User: The target is an IPExxxVDY family protein.

Target sequence: MNKTYLKLSLDLDFVLIAITASLKDYVLCHKINTSLNFGFEKIDDHEVYFNIDEEPLAFSKYYFFVEQGEIEYYLINNRNAEGFLIPEMNKVDFFMIIHQYIDKEDLNFIIGGLNKLADIQVAAQIEPSKLRSKENLIM

Starting minibinder sequence: HPYPSVPRSAHIKVMANKIIDHVENGDKDEDKFQRMAGVLLAVLPQLPDDDDDEEADALLARAKAYIAARQ

The two are predicted to dock like this:
Amino acid sequence: MNKTYLKLSLDLDFVLIAITASLKDYVLCHKINTSLNFGFEKIDDHEVYFNIDEEPLAFSKYYFFVEQGEIEYYLINNRNAEGFLIPEMNKVDFFMIIHQYIDKEDLNFIIGGLNKLADIQVAAQIEPSKLRSKENLIM
Amino acid sequence: HPYPSVPRSAHIKVMANKIIDHVENGDKDEDKFQRMAGVLLAVLPQLPDDDDDEEADALLARAKAYIAARQ
């Protein structure tokens, strides 16, 4: 089965936020935690196999769980020394992924809060289904 | 259940206003301008296709005009 058929079967029921910021991943994490009252913590890297015969690419990943609503937040670096998690979006530095229901007012608060940070150029919600490399965002 | 989404027009307004404000406030940081311009152009095709908004269209056109003037 090739990747095209797998993409059609993927569960893309999550919120995806593209973030552009000239910051190291751990600096962005700290700024989000302090400004938005989040609790992102570093977890094991997100590993993606672009070629079956080669080592996976690893991208730094942060996690924050909110018991109220059982909401899972991920913050993932779009680049490492060897390439991009989502190569077609190489102007994007980080992705935030939100699993479980988040109401529109909370989502507006997050995106609005991110965009108010001086070191973040843009934060925007994008459609995961429009990405060619969308299977790389399955957590 | 479907996930919530922030409307296309809201994202356009935020991105376009950042570029417009940069230029109109006289900010000379060209690298910052080019980064904001690059991400706007890259993200725009990936936004939800969920509304039409005349104000957002006008802001986008203004931002694109500033981008074109610096090319």
């Amino acid at each position: 089965m090739n990747k095209t058929y797998l993409k059609l079967s993927l569960d893309l029921d999550f919120v995806l936020i593209a973030i552009t910021a000239s910051l190291k991943d751990y600096v962005l994490c700290h700024k989000i935690n302090t400004s938005l009252n989040f609790g992102f913590e570093k977890i094991d890297d997100h590993e993606v196999y672009f070629n079956i015969d080669e080592e996976p690419l690893a991208f730094s990943k942060y996690y924050f769980f909110v018991e109220q609503g059982e909401i899972e937040y991920y913050l993932i670096n779009n680049r490492n020394a060897e390439g991009f998690l989502i190569p077609e979006m190489n102007k994007v530095d980080f992705f935030m992924i939100i699993h479980q229901y988040i109401d529109k007012e909370d989502l507006n608060f997050i995106i609005g809060g991110l965009n108010k940070l001086a070191d973040i150029q843009v934060a925007a919600q994008i459609e995961p289904s429009k990405l060619r490399s969308k299977e790389n965002l399955i957590m | 259940h479907p996930y919530p989404s922030v409307p296309r027009s809201a994202h356009i307004k935020v991105m376009a206003n950042k570029i417009i404000d940069h230029v109109e406030n006289g900010d000379k940081d060209e690298d910052k301008f080019q980064r904001m311009a690059g991400v706007l152009l890259a993200v725009l095709p990936q936004l939800p296709d969920d509304d039409d908004d005349e104000e957002a269209d006008a802001l986008l056109a203004r931002a694109k005009a500033y981008i074109a003037a610096r090319q």

Reply: All structures and outcomes here are computed predictions, so real binding may differ.

User: What do the binder mutations Pro4Arg and Arg35Glu do?

Reply: The modelled interaction gets weaker, and the starting design remains the running best. Pro4 lay against target Tyr101 and Ile102, and Arg35 hydrogen-bonded to target Ser22 and Gln121. This candidate has no reliable placement, so its contacts cannot explain the loss.

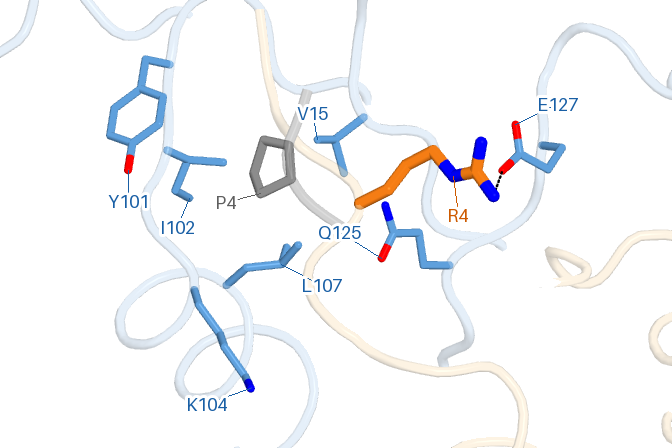
Pro4Arg near target Tyr101 and Ile102, with the old side chain gray, the new one orange and target residues blue. Dashes in these pictures mark polar contacts in a single prediction; some don't hold up in repeat predictions, and the text doesn't count them.

User: What about His11Gln, in the first helix?

Reply: It makes the modelled interaction much stronger and becomes the running best. Glutamine keeps histidine's contacts with target Ala124 and Gln125, including a hydrogen bond to the latter's backbone, but leaves Ile111. Binder Pro4 trades target Tyr101 for Leu107, and binder Val43 reaches target Ile126. A flexible amide may let the binder settle better than a ring does, though the contacts hardly explain so large a gain.

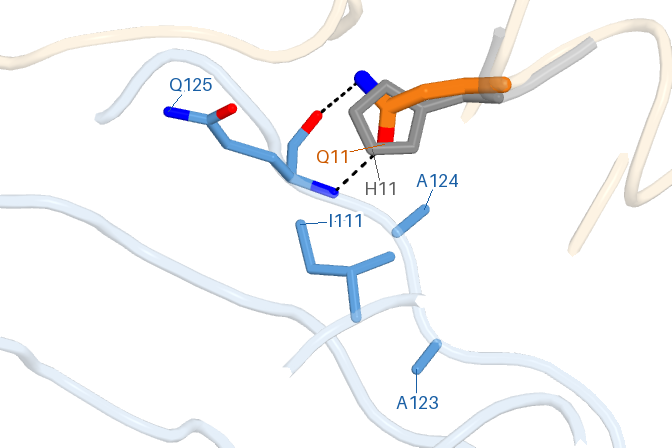
His11Gln beside target Ile111, Ala124 and Gln125.

User: And Pro2Ser with Asp53Ser?

Reply: The modelled interaction strengthens, so both carry forward. Pro2 only grazed target Asp13, whereas serine hydrogen-bonds to it through backbone and side chain. Position 53 has no lasting contact either way. The new bonds may help, but neither mutation is tested alone.

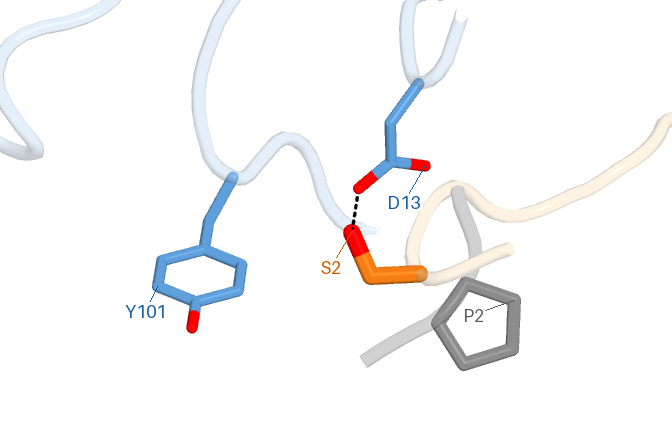
Pro2Ser beside target Asp13.

User: How do Lys18Pro and Val39Leu fare?

Reply: The modelled interaction becomes much weaker, and both are dropped. Lys18 hydrogen-bonded to the backbone of target Asn115 and Gln121; proline loses those bonds and may distort the first helix. Leu39 touches target Thr20 and Val122 just as valine did, making proline the likelier cause.

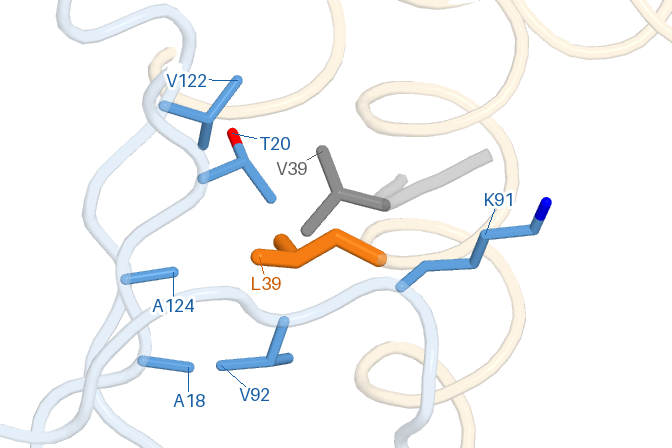
Val39Leu near target Thr20 and Val122.

User: What happens with Met36Arg and Leu47Lys?

Reply: This candidate is rejected, with a much weaker modelled interaction. Met36 rested on target Gln121; arginine adds a bond to that residue's backbone, while binder Lys18 loses its own, perhaps through competition. In the loop after the second helix, Lys47 loses leucine's backbone hydrogen bond to target Lys130, whose positive charge may repel it.

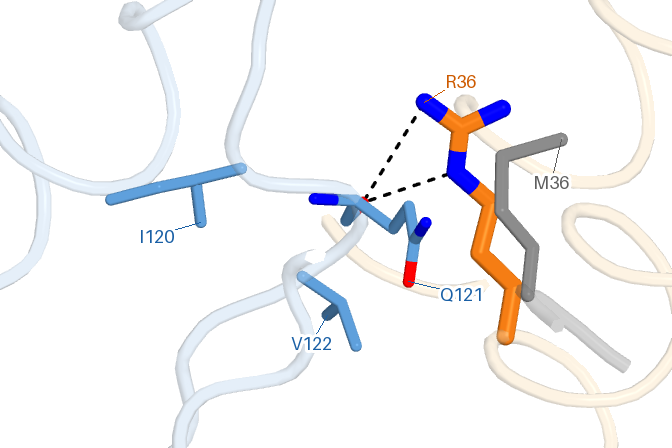
Met36Arg near target Gln121 and Val122.

User: What comes of Val6Ile with Gln46Val?

Reply: The modelled interaction gets stronger, giving a new running best. Ile6 stays on target Leu107 and exchanges Ile111 for Asn108. Val46 lets go of target Leu131 but retains Met89, Ile126, Lys130 and the backbone bond with Glu127. Valine plausibly suits this largely nonpolar patch better than glutamine, though the credit cannot be divided.

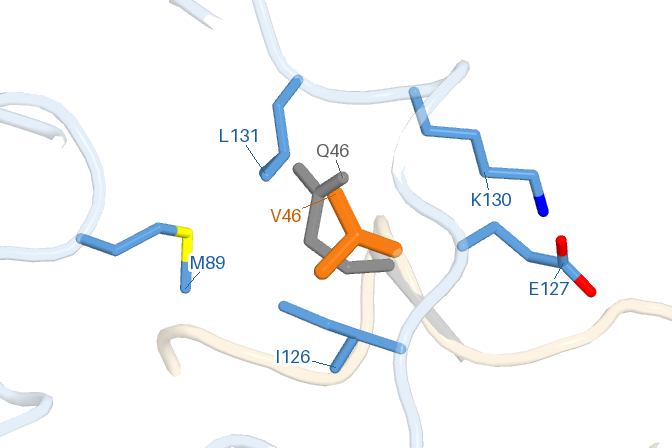
Gln46Val among target Met89, Ile126, Glu127 and Lys130.

User: What about His1Gln and Ser2Lys?

Reply: The modelled interaction is about the same, so the running best stands. Position 1 loses faint contact with target Asp13 and Glu127, and Lys2 gives up serine's hydrogen bonds to Asp13. Those bonds therefore seem dispensable.

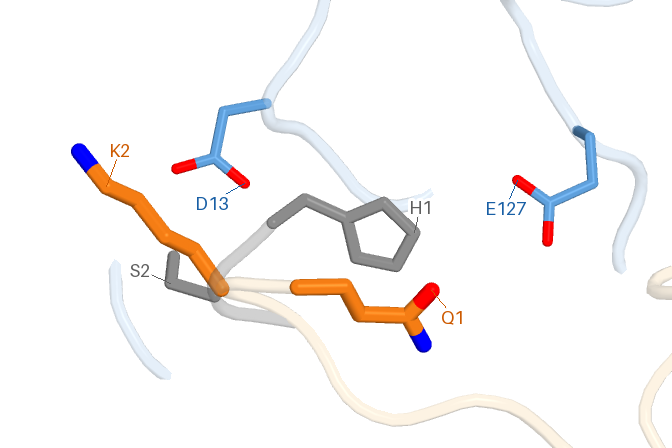
Ser2Lys and His1Gln near target Asp13 and Glu127.

User: And Arg35Asn with Leu47Asp?

Reply: They weaken the modelled interaction and are discarded. In the running best, Arg35 forms a salt bridge with target Asp93. The shorter, neutral asparagine instead touches target Thr20 and bonds to Gln121. Asp47 loses the backbone bond to target Lys130 despite their opposite charges. Either loss could matter.

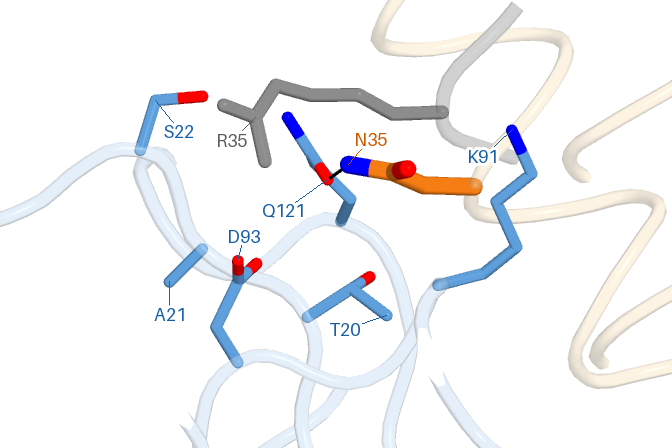
Arg35Asn near target Thr20, Asp93 and Gln121.

User: What do Lys32Arg and Pro45Asn do?

Reply: They leave the modelled interaction essentially unchanged, and neither is kept. Lys32 only brushed target Gln121; arginine rests against it and bonds to the backbone of target Ala118, without evident benefit. Position 45 remains only marginally in contact with target Lys130.

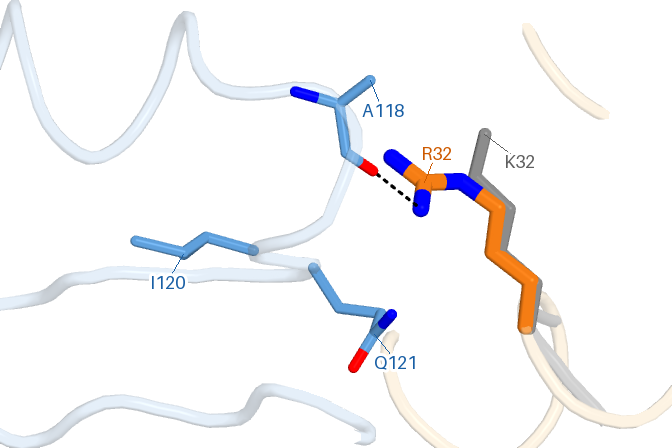
Lys32Arg near target Ala118 and Gln121.

User: How about His1Tyr with Lys18Leu?

Reply: The modelled interaction weakens sharply, so both are dropped. Tyr1 loses contacts that were already faint. Leu18 suits a helix but has no amino group to bond with the backbone of target Asn115 and Gln121. With the proline result, this suggests that lysine's long reach and polar tip matter. Binder Ser2 also loses its bonds to target Asp13.

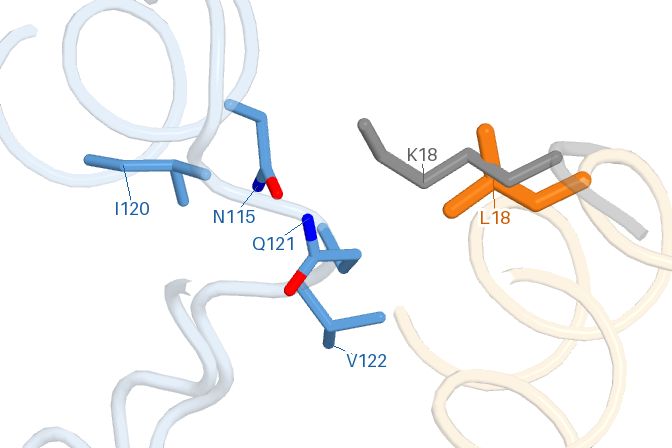
Lys18Leu near target Asn115 and Gln121.

User: What about Ser5Arg and Arg35Gln?

Reply: There is no real change in the modelled interaction, and the running best stays. Arg5 turns serine's glancing contact with target Glu127 into a salt bridge. Gln35 gives up the bridge to target Asp93 but hydrogen-bonds to Ser22. The effects may cancel, or both may be small.

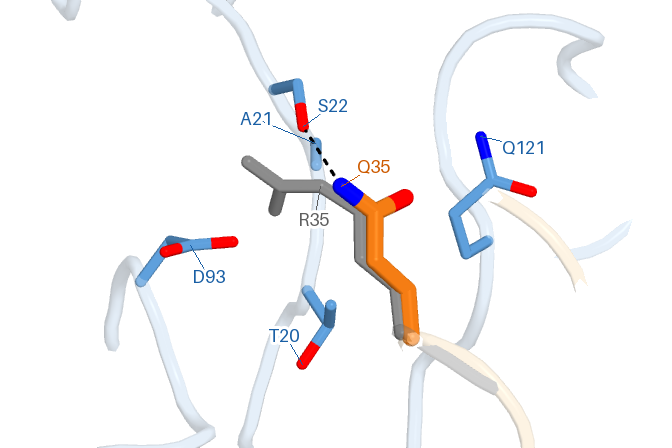
Arg35Gln near target Ser22, Asp93 and Gln121.

User: And Pro4Lys alone?

Reply: The modelled interaction gets weaker, so proline stays. Its ring nestled against target Ile102, Asp103, Lys104 and Leu107. Lysine keeps the backbone bond to target Gln125 but otherwise touches only Tyr101. A compact, rigid residue seems to fit best, consistent with the loss in the Pro4Arg candidate.

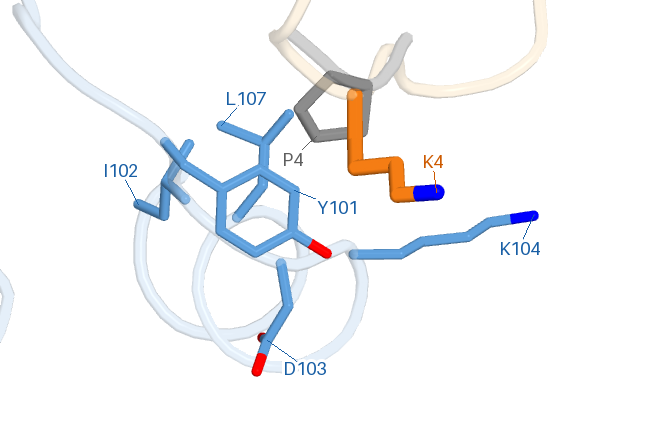
Pro4Lys near target Tyr101, Ile102, Lys104 and Leu107.

User: What follows from Lys32Ile and Leu47Pro?

Reply: A much weaker modelled interaction rules this candidate out. Ile32 gains contact with target Gln121, but Pro47 loses the backbone bond to target Lys130, and binder Arg35 shifts near the like-charged target Arg79. Lysine, aspartate and proline at 47 all lose that bond, so leucine may hold the loop in shape, although each comes with a second mutation.

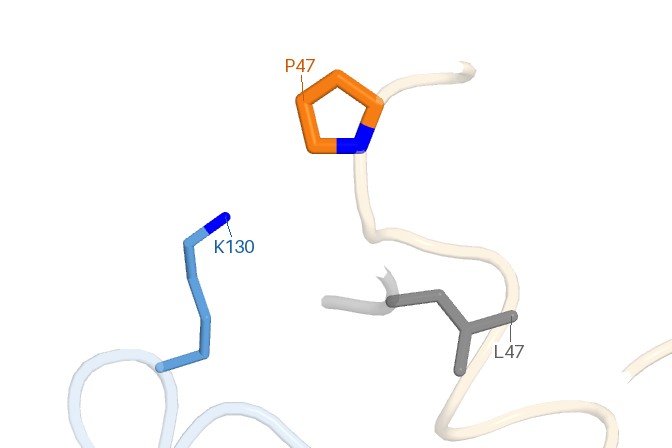
Leu47Pro near target Lys130, with the old binder laid onto the new pose.

User: How do Ile6Ser and Arg35Val fare?

Reply: The modelled interaction comes out weaker, and neither is kept. Ser6 hydrogen-bonds to target Asn108 but gives up nonpolar contact with Leu107. Val35 still touches target Gln121 but loses Ser22 and Asp93. Both side chains may be too short for their sites.

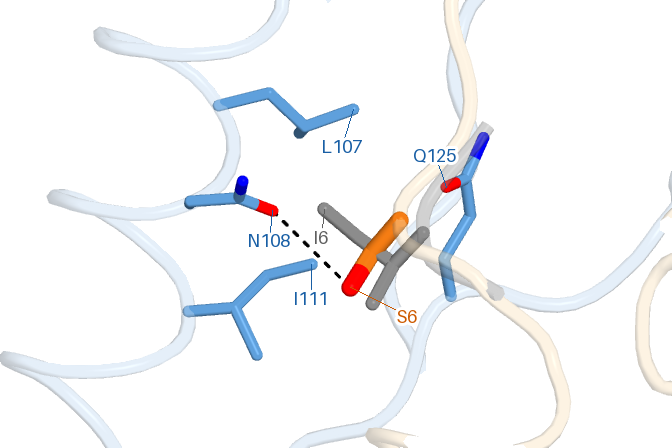
Ile6Ser beside target Leu107 and Asn108.

User: What about His1Gln with Gly38Ser?

Reply: The modelled interaction holds about level, leaving the running best in place. Gln1 skims target Asp13 and Glu127 as histidine did. Ser38, in the second helix, meets target Lys91 more closely than glycine, to no apparent advantage.

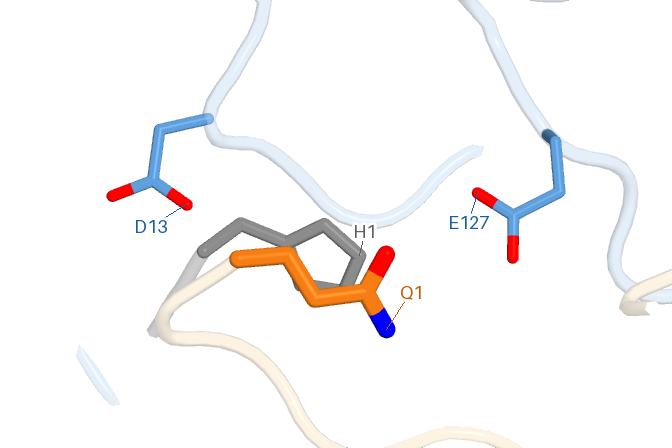
His1Gln near target Asp13 and Glu127.

User: And Arg35Lys with Val46Ile?

Reply: These make little difference to the modelled interaction and are not adopted. Lysine preserves the salt bridge to target Asp93, and isoleucine keeps valine's contacts with target Met89, Ile126, Glu127 and Lys130. Similar chemistry appears to do the same job.

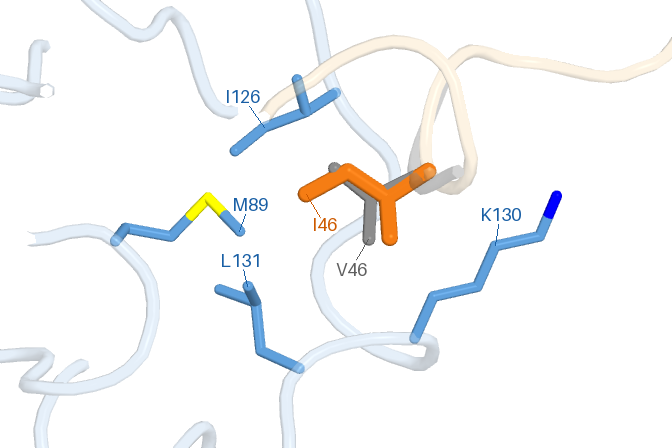
Val46Ile among target Met89, Ile126 and Lys130.

User: What do Ile6Val and Val39Ala do?

Reply: The modelled interaction barely moves, so the running best remains. Val6 keeps target Leu107 and returns from Asn108 to Ile111, while the smaller Ala39 still reaches target Thr20 and Val122. This hints that Gln46Val mattered more than Val6Ile in their joint gain.

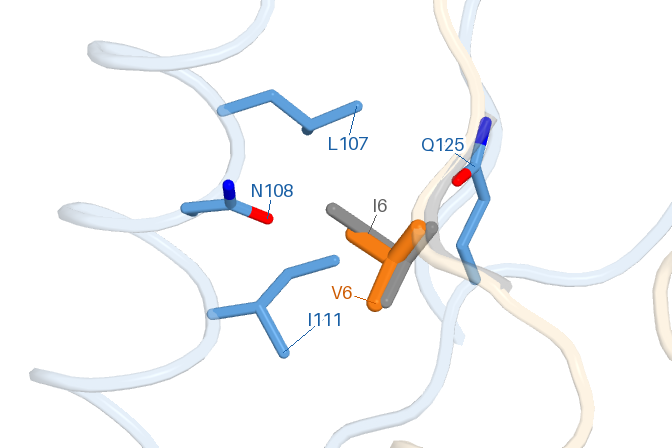
Ile6Val near target Leu107, Asn108 and Ile111.

User: What about Lys32Gln?

Reply: The modelled interaction stays much the same, and lysine is retained. Glutamine turns a faint touch on target Gln121 into close contact and a hydrogen bond. At this edge, bonding to water may be just as favorable.

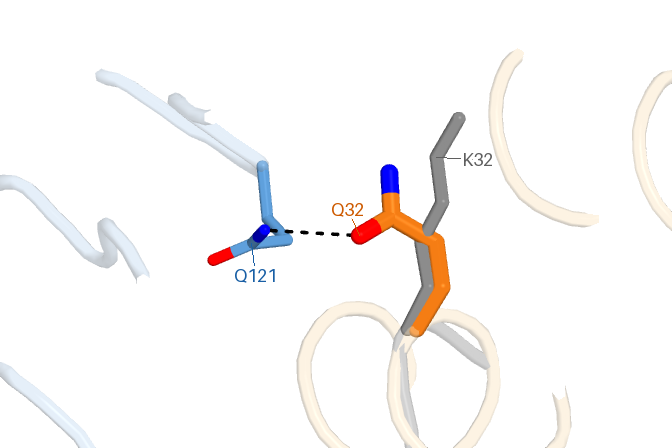
Lys32Gln beside target Gln121.

User: And Ala42Leu with Pro45Ala?

Reply: The modelled interaction gets much weaker, and both are rejected. Ala42 sat against target Lys91, while Pro45 only grazed target Lys130. Leucine may be too bulky, or losing proline may loosen the backbone, but with no dependable placement these remain guesses.

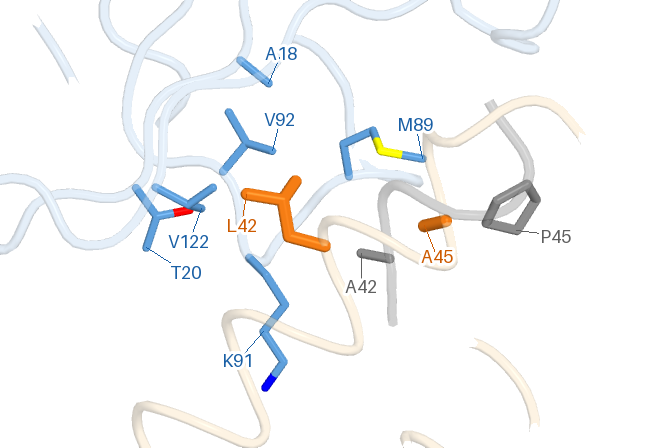
Ala42Leu and Pro45Ala near target Met89, Lys91 and Val92.

User: Which design is best overall?

Reply: The one carrying Pro2Ser, Val6Ile, His11Gln, Gln46Val and Asp53Ser. Its modelled interaction is much stronger than the starting design's, and its interface is predicted with confidence.

Final sequence: HSYPSIPRSAQIKVMANKIIDHVENGDKDEDKFQRMAGVLLAVLPVLPDDDDSEEADALLARAKAYIAARQ

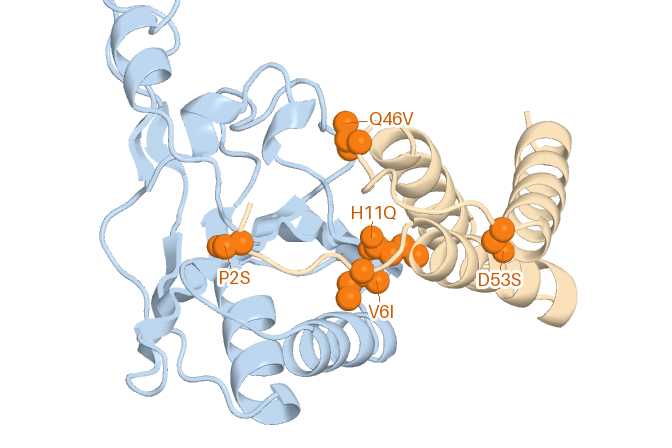
The final complex, with the target pale blue, the binder pale orange and side chains that differ from the start as orange spheres.

User: What does this target want from a binder?

Reply: In the binder's opening loop, the predictions favor proline at 4 and a branched nonpolar residue at 6, both against target Leu107. In the first helix, they favor glutamine at 11, the clearest single gain, beside target Gln125, and lysine at 18, reaching the backbone of target Asn115 and Gln121.

In the second helix, they favor a long basic or polar side chain at 35, near target Ser22 and Asp93, and tentatively methionine at 36 and small residues at 39 and 42. The following loop does best with valine or isoleucine at 46, on target Met89 and Ile126, and leucine at 47, with its backbone bonded to target Lys130.

The predictions argue against long basic residues at 4, serine at 6, short or acidic residues at 35, bulk at 42 and replacing Lys18 or Leu47, though most of that evidence comes from paired mutations. Extra contacts at binder positions 32 and 38 bring no predicted gain.